# A nanobody against a DUF2190 family protein

A tyrosine, the second of an adjacent pair, lies on a strand of the target, a DUF2190 family protein, with both acidic and aliphatic residues nearby. The binder was a 125-residue nanobody (VHH), numbered sequentially along its chain rather than by an antibody scheme. All structures and binding effects described here were computed, not measured.

Target sequence: MAKGIFVQEGKALDYYNDGGAAIAYGDVVLMGALLGVAECDIPVGGLGAVSISGVYEMPADTGTAYAQGDALYWDASNKRVTKTSDSNTACGHAAAAKTSSAARALVRIG

Starting nanobody: DVQLVESGGGLVNPGGSLRLSCAASGRTSSPGLMGWFRQAPGKEREFVVAIGRTGRTFDAVSLEGRFTISRDNAKNTVYLQINSLRPEDTAVYYCASISGIALDLLERPEAWAYWGQGTLVTVSS

Backbone model:
């Protein structure tokens, strides 16, 4: 029977960037369905820390209010958080309410 | 979106050699990290080796250097040279690709984004 074996604390991962472009500090990094935020600049072929937990102030869609605890999704095309799940990666939950007109939200990823 | 097609599998005698190919398509640029896994009958998929676009290689420790990976970025193709083949090397060999990976998850098949259909290597007595 499979068991969970502790490997490391799951707050950040050492990420090897072999994409077509450098990753900048603060960029959202998608690892399949797992979403993280780069903790440093990571050049192509380089290794750097990507946080997979925490509360982040992130760009968010306008015209929609969030309640604390709402499930949120990352819209990679528009590079912002939304409540719309279709074709978007789970991003975590709203850490605080967001008014409809606000363009940024506090998001708990992880 | 990346499509991966393996080729070069077949039946070989113990002690022989084989060269597998994996061609990548469907991207606007070279694929990122590319690697090989294998799955022997009744076993889980096992990491073999990987190579990044810059030529950096990552080898499974248990395979004793008998597996050499190389890459032709102009053709978006990686090659796996398998030497001194043993019956234990009989498996379906899968090509995989990903644009970036958490290093501690490199040997985990579930961490890789794109997969080929596999090519069968059989080492007979």
């Amino acid at each position: 029977m499979a068991k969970g074996i502790f490997v490391q604390e799951g707050k950040a991962l050492d990420y090897y960037n072999d994409g077509g472009a450098a990753i900048a500090y603060g960029d959202v990094v998608l690892m399949g369905a797992l979403l993280g935020v780069a903790e440093c600049d990571i050049p192509v072929g380089g290794l750097g820390a990507v946080s997979i937990s925490g509360v982040y102030e992130m760009p968010a869609d306008t015209g929609t209010a969030y309640a604390q605890g709402d499930a949120l999704y990352w819209d990679a095309s528009n590079k912002r958080v939304t409540k719309t799940s279709d074709s978007n990666t789970a991003c975590g939950h709203a850490a605080a309410a967001k008014t409809s007109s606000a363009a940024r939200a506090l998001v708990r990823i992880g | 979106d990346v499509q991966l097609v393996e080729s070069g599998g077949g039946l070989v005698n113990p002690g022989g050699s084989l060269r597998l190919s994996c061609a990548a398509s469907g991207r606007t640029s070279s694929p990122g990290l590319m690697g090989w896994f294998r799955q022997a009958p009744g076993k889980e998929r096992e990491f073999v080796v990987a190579i990044g676009r810059t030529g950096r290689t990552f080898d499974a420790v248990s395979l004793e250097g008998r597996f050499t990976i190389s890459r032709d970025n102009a053709k978006n193709t990686v090659y796996l040279q398998i030497n001194s083949l043993r019956p234990e090397d009989t498996a379906v060999y899968y090509c995989a690709s990903i644009s970036g990976i958490a290093l501690d998850l490199l040997e985990r098949p579930e961490a890789w984004a794109y997969w080929g259909q596999g090519t069968l290597v059989t080492v007979s007595s």

The starting design had no reliable pose on the target. Each candidate was made from the best design so far, the current lead, and compared with it. Mutations always refer to the binder.

## 1. G52M

G52M, in CDR2, ranked lower than the starting design. It replaced glycine with a long, flexible hydrophobic side chain, but neither version docked convincingly, so contacts could not explain the drop.

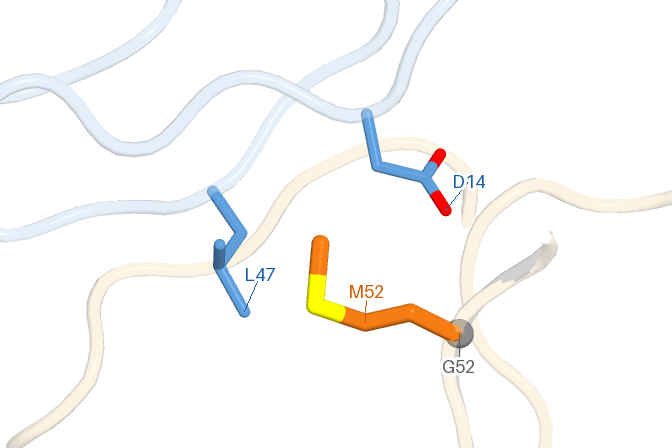
G52M near target D14 and L47, with the old binder laid onto the new pose; close-ups show old side chains in gray, new ones in orange and target residues in blue. Throughout, dashed lines are the polar contacts of just the one model drawn; the description keeps to bonds found in a majority of the models.

## 2. L33K/G100T

L33K/G100T was predicted to bind worse. It put a charge in place of a CDR1 leucine and a branched residue in place of a CDR3 glycine. The pose remained uncertain, and the two effects could not be separated.

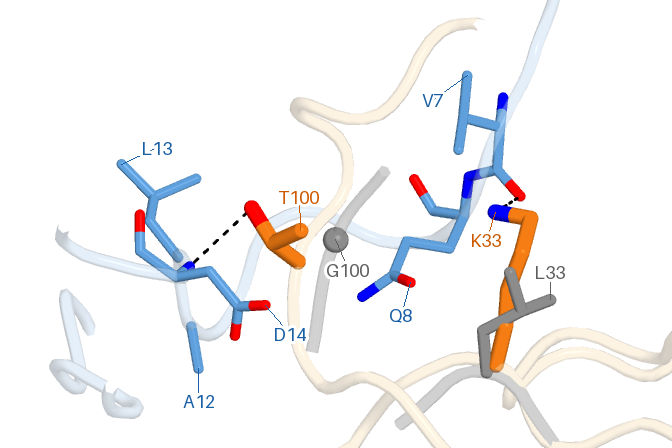
L33K/G100T near target V7, Q8, L13 and D14, with the old binder laid onto the new pose.

## 3. R53Y/S99K

R53Y/S99K also ranked lower. An aromatic ring in CDR2 and a positive charge in CDR3 left the nanobody without a dependable interface to interpret.

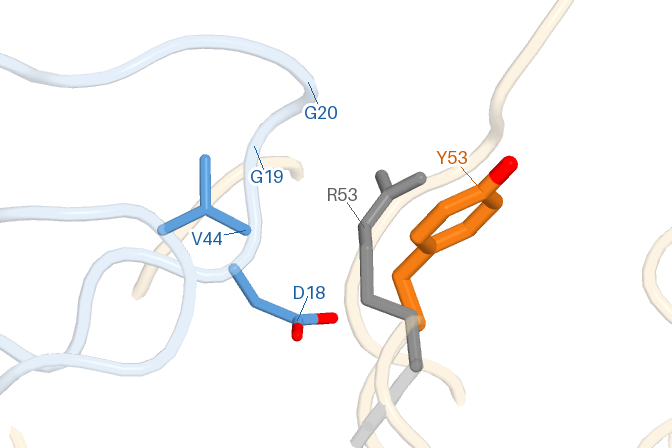
R53Y with target D18, G19, G20 and V44.

## 4. R53P/G100P

R53P/G100P was predicted to be deleterious. Proline restricts the backbone and removes an amide hydrogen, which may have suited one or both loops poorly, though no trustworthy pose emerged to support that idea.

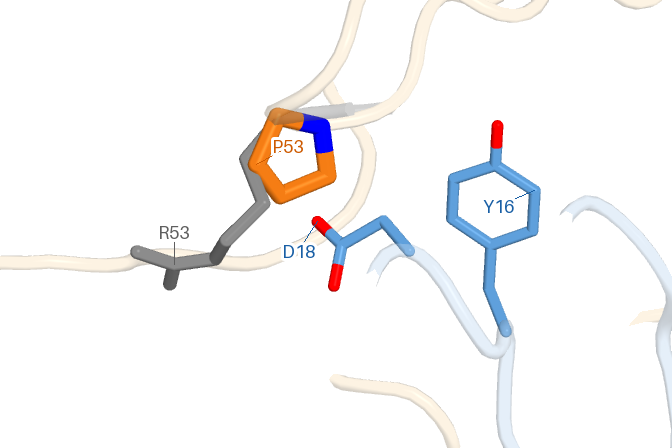
R53P near target Y16 and D18, with the old binder laid onto the new pose.

## 5. G100Q

G100Q ranked lower, and the starting design remained the current lead. Docking was still unresolved. Since this mutation came alone, it did show that glycine was preferred to glutamine at this CDR3 position, perhaps for its small size or backbone freedom.

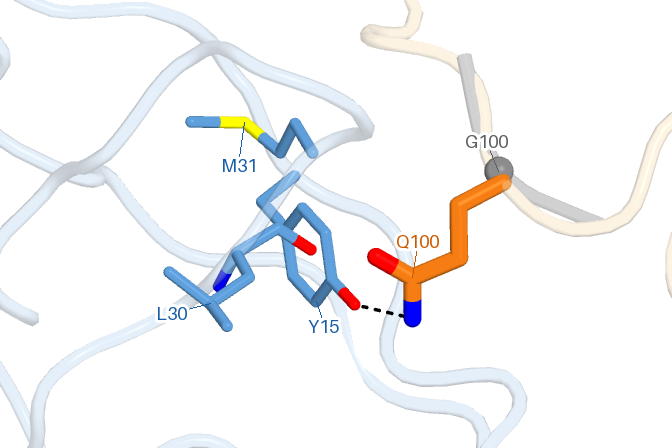
G100Q near target Y15, L30 and M31, with the old binder laid onto the new pose.

## 6. R53T/S99E

R53T/S99E was predicted to bind better and became the current lead. Where there had been no reliable pose, there was now a defined interface. In CDR2, T53 rested against target D18 and hydrogen-bonded to it, partly through backbone atoms. A short side chain with a hydroxyl is a natural partner for an aspartate at close range.

In CDR3, E99 lay against target G19 and formed main-chain hydrogen bonds with target D18 and G19. Those bonds did not use its carboxylate, so they did not explain a preference for glutamate. Further along, binder I101 and L103 bonded backbone to backbone with target Y16 and D14, much as neighboring β-strands do. Neither mutation was tested alone, so the credit belonged to the pair.

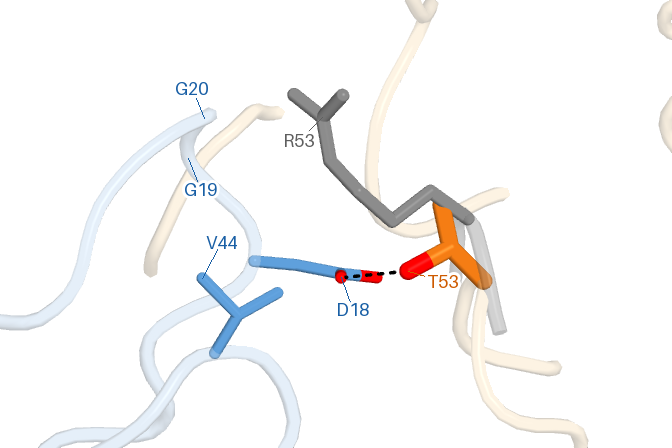
R53T with target D18, G19, G20 and V44.

## 7. G32Y/T53H/E99W/I101M

G32Y/T53H/E99W/I101M ranked far lower, and the defined pose was lost. In the current lead, G32 had grazed target D18, T53 had hydrogen-bonded to it, and E99 and I101 had paired with the target backbone. Three ring-bearing side chains around the target's D18–G19 loop may have crowded this close approach, but no single mutation could be blamed.

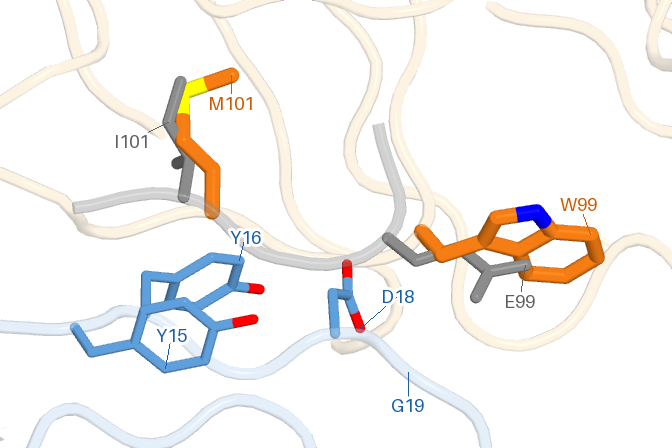
E99W and I101M near target Y15, Y16, D18 and G19, with the variant laid onto the earlier design's pose.

## 8. F58Y/L103V

F58Y/L103V was predicted to bind far worse, with no credible pose. F58 in CDR2 had leaned on target Y16, while L103 in CDR3 had contacted target D14 and L47 alongside its backbone bond. Both substitutions looked conservative, yet tyrosine adds a hydroxyl that needs room and a partner, and valine has less reach than leucine. Either could have disturbed a close fit.

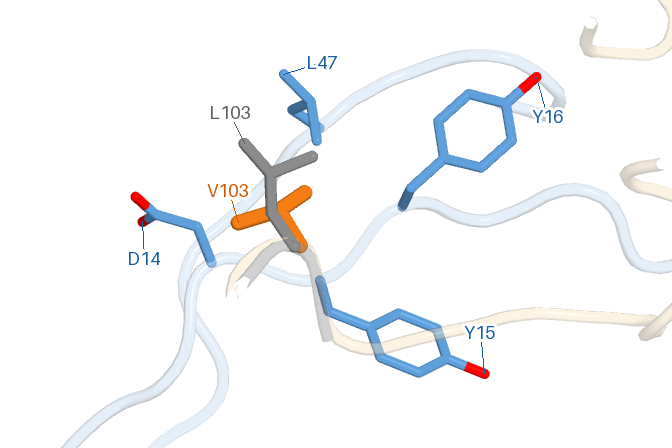
L103V near target D14, Y15, Y16 and L47, with the variant laid onto the earlier design's pose.

## 9. D104L

D104L ranked far higher and was carried forward. The CDR3 aspartate had only brushed target L13, whereas leucine settled against both target L13 and Q8. A carboxylate is costly to shield from water beside a nonpolar side chain, so the gain plausibly came from removing that charge and supplying hydrophobic surface. Here the effect belonged to a single mutation.

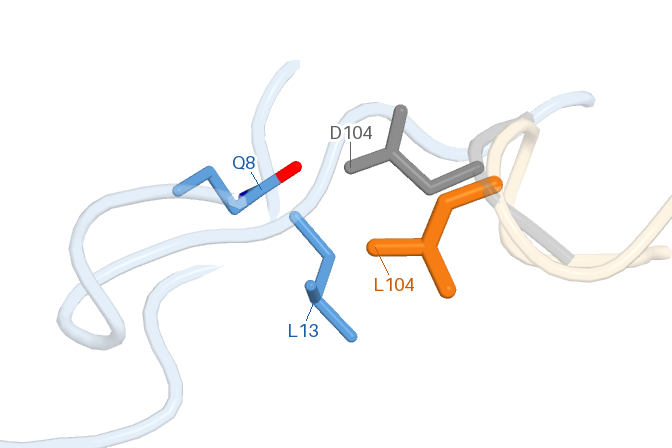
D104L with target Q8 and L13.

## 10. I98V/A102I

I98V/A102I was predicted to be neutral and was not adopted. Position 98 made no persistent target contact with either side chain. I102 kept alanine's contact with target L13 and reached target M31 as well. Elsewhere in CDR3, I101 gained packing against target Y16, but L104 lost its contact with target L13. The gains and the loss may have offset each other.

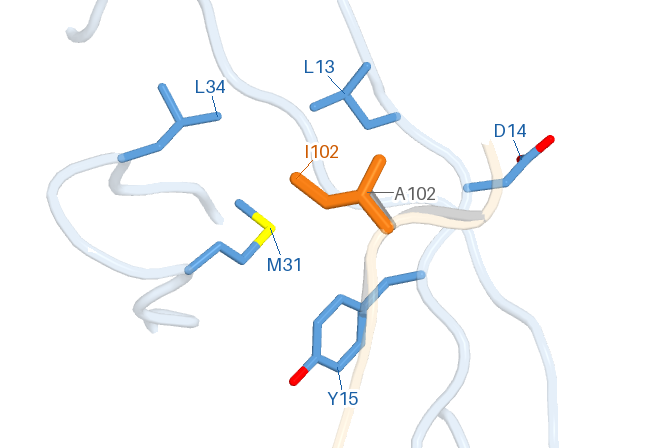
A102I with target L13, D14, Y15, M31 and L34.

## 11. T53F/R56S/F58V/A102L

T53F/R56S/F58V/A102L ranked far lower and no longer docked reliably. T53F removed the hydroxyl beside target D18, and F58V removed the ring that had met target Y16. R56 had lightly touched target Y16, G45 and L47, and A102 had sat against target L13. The three CDR2 changes offered several plausible causes, and the result said little about leucine at 102 by itself.

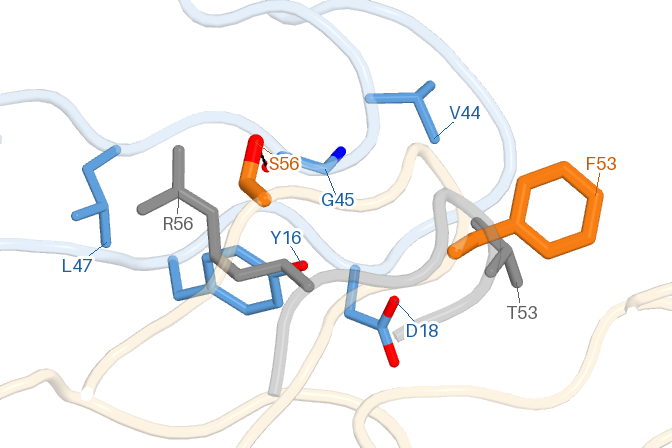
T53F and R56S with target Y16, D18, V44, G45 and L47.

## 12. G32F/T53A/L103F/L104S

For G32F/T53A/L103F/L104S, predicted binding was far worse, and the pose became uncertain. Alanine could not reproduce threonine's side-chain hydrogen bonding at target D18, and serine gave up the nonpolar bulk that had met target Q8 and L13. Phenylalanines replaced G32, close to target D18, and L103, which had lain against target L47. Lost interactions and crowding could both have contributed.

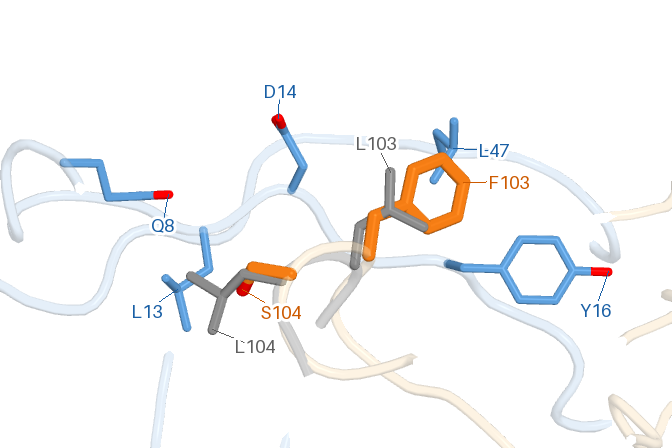
L103F and L104S near target Q8, L13, D14, Y16 and L47, with the variant laid onto the earlier design's pose.

## 13. G32L/G52P/T53E/L104G

G32L/G52P/T53E/L104G was predicted to be strongly deleterious, leaving no dependable pose. Both glycines had skimmed target D18, and G52 also target Y16, so there may have been little room for larger residues. T53E risked charge repulsion with target D18, while L104G removed the side chain that had contacted target Q8 and L13. Their separate costs remained unknown.

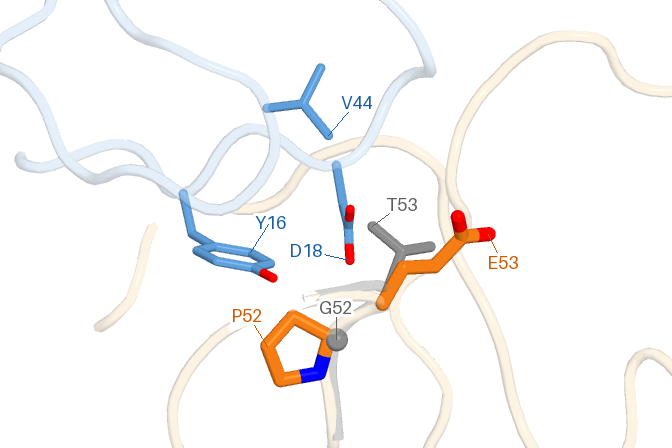
G52P and T53E near target Y16, D18 and V44, with the variant laid onto the earlier design's pose.

## 14. L104H

L104H ranked far lower, so leucine stayed. This candidate kept a defined pose, in which histidine still met target L13 but no longer target Q8. Contact with L13 was evidently not enough. Together with the aspartate result, this suggested that position 104 favored an aliphatic side chain over a polar one.

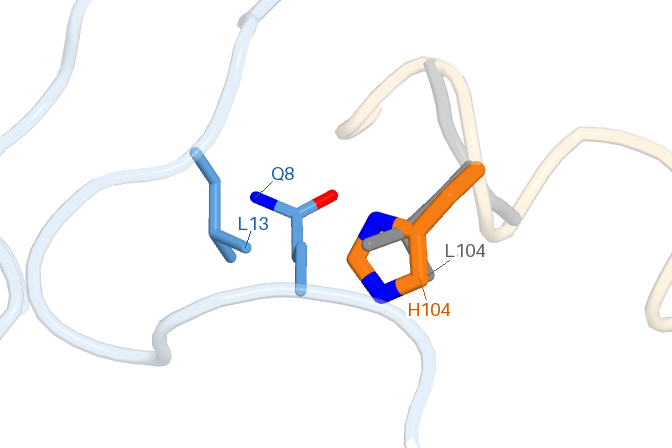
L104H with target Q8 and L13.

## 15. T54Q

T54Q left the ranking about the same, and the current lead was unchanged. The CDR2 threonine had made glancing contact with target V44 and G45, and the longer glutamine lay more fully against G45. That extra contact brought no clear predicted benefit.

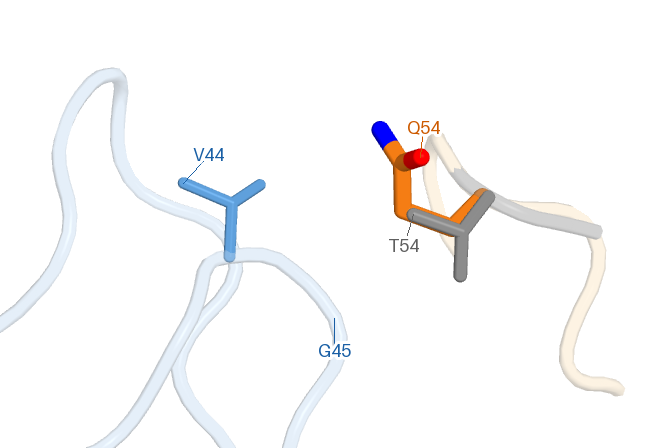
T54Q with target V44 and G45.

## 16. G32N/L33I/T53R/L103M

G32N/L33I/T53R/L103M was predicted to bind far worse and could not be placed reliably. In CDR1, G32 had been close to target D18, and L33 had contacted target Y16 and made a backbone hydrogen bond to D18. L103M altered the side chain against target L47. T53R restored the starting arginine, and its opposite charge to target D18 did not rescue the candidate. Fit may have mattered more than charge there, although the other mutations clouded that inference.

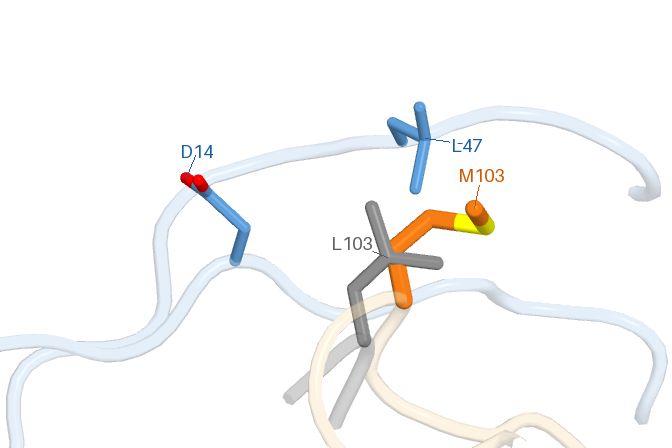
L103M near target D14 and L47, with the variant laid onto the earlier design's pose.

## 17. T54Q/I98V/A102I/A111Q

T54Q/I98V/A102I/A111Q ranked higher and became the current lead. Q54 now lay against both target V44 and G45, and I102 added target M31 to its contact with L13. Binder I101 gained packing against target Y16. Binder L104 exchanged target Q8 and L13 for V7, another nonpolar partner, while binder L33 lost its backbone bond to target D18. Positions 98 and 111 in CDR3 had no persistent target contact before or after.

T54Q and I98V/A102I had each been predicted to be neutral, and A111Q was never tested alone. The improvement could have come from broader packing in combination or from an indirect effect of Q111 on the loop; the contacts did not settle which.

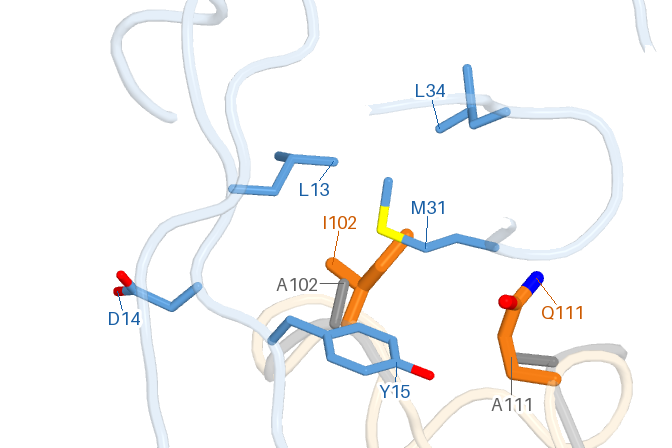
A102I and A111Q, with target L13, D14, Y15, M31 and L34.

## The final design

Candidate 17 was the best overall. It carried R53T/T54Q/I98V/S99E/A102I/D104L/A111Q, ranked far higher than the start, and had a confidently predicted interface.

Final nanobody: DVQLVESGGGLVNPGGSLRLSCAASGRTSSPGLMGWFRQAPGKEREFVVAIGTQGRTFDAVSLEGRFTISRDNAKNTVYLQINSLRPEDTAVYYCASVEGIILLLLERPEQWAYWGQGTLVTVSS

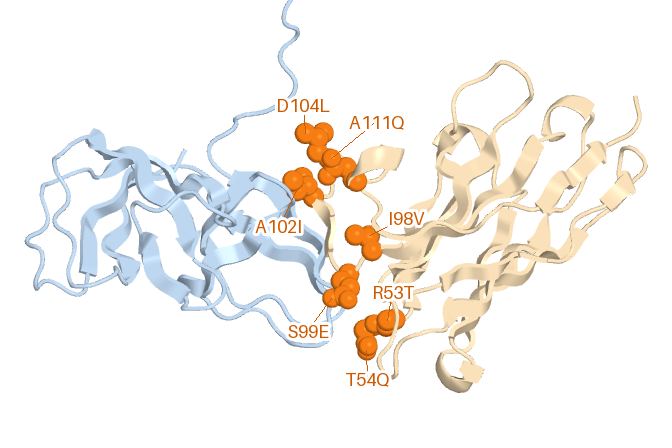
The whole final complex, with the target in pale blue, the binder in pale orange and side chains that differ from the start as orange spheres.

## What this target wants from a binder

The predictions favored a CDR3 running along the target's strand and adjoining loop, with the backbones of binder E99, I101 and L103 bonded to target D18/G19, Y16 and D14 respectively. Target Y16 was the hub for side chains, meeting binder L33, R56, F58 and I101. At target D18, the favored partner was the small, hydroxyl-bearing T53, which arrived together with E99.

The clearest side-chain preference was for aliphatic leucine at binder 104, near target V7, Q8 and L13, where aspartate and histidine both ranked far lower. Binder L103 supplied nonpolar contact with target L47. I102 against target L13 and M31, and Q54 against target V44 and G45, were favored only as part of a larger combination.

The predictions argued against polar residues at binder 104 and, in the starting background, against replacing G52 or G100. Every candidate that enlarged G32, replaced T53, or altered F58 or L103 lost its pose. Those candidates all carried several mutations, so they support preserving these residues as a group without showing that each is essential.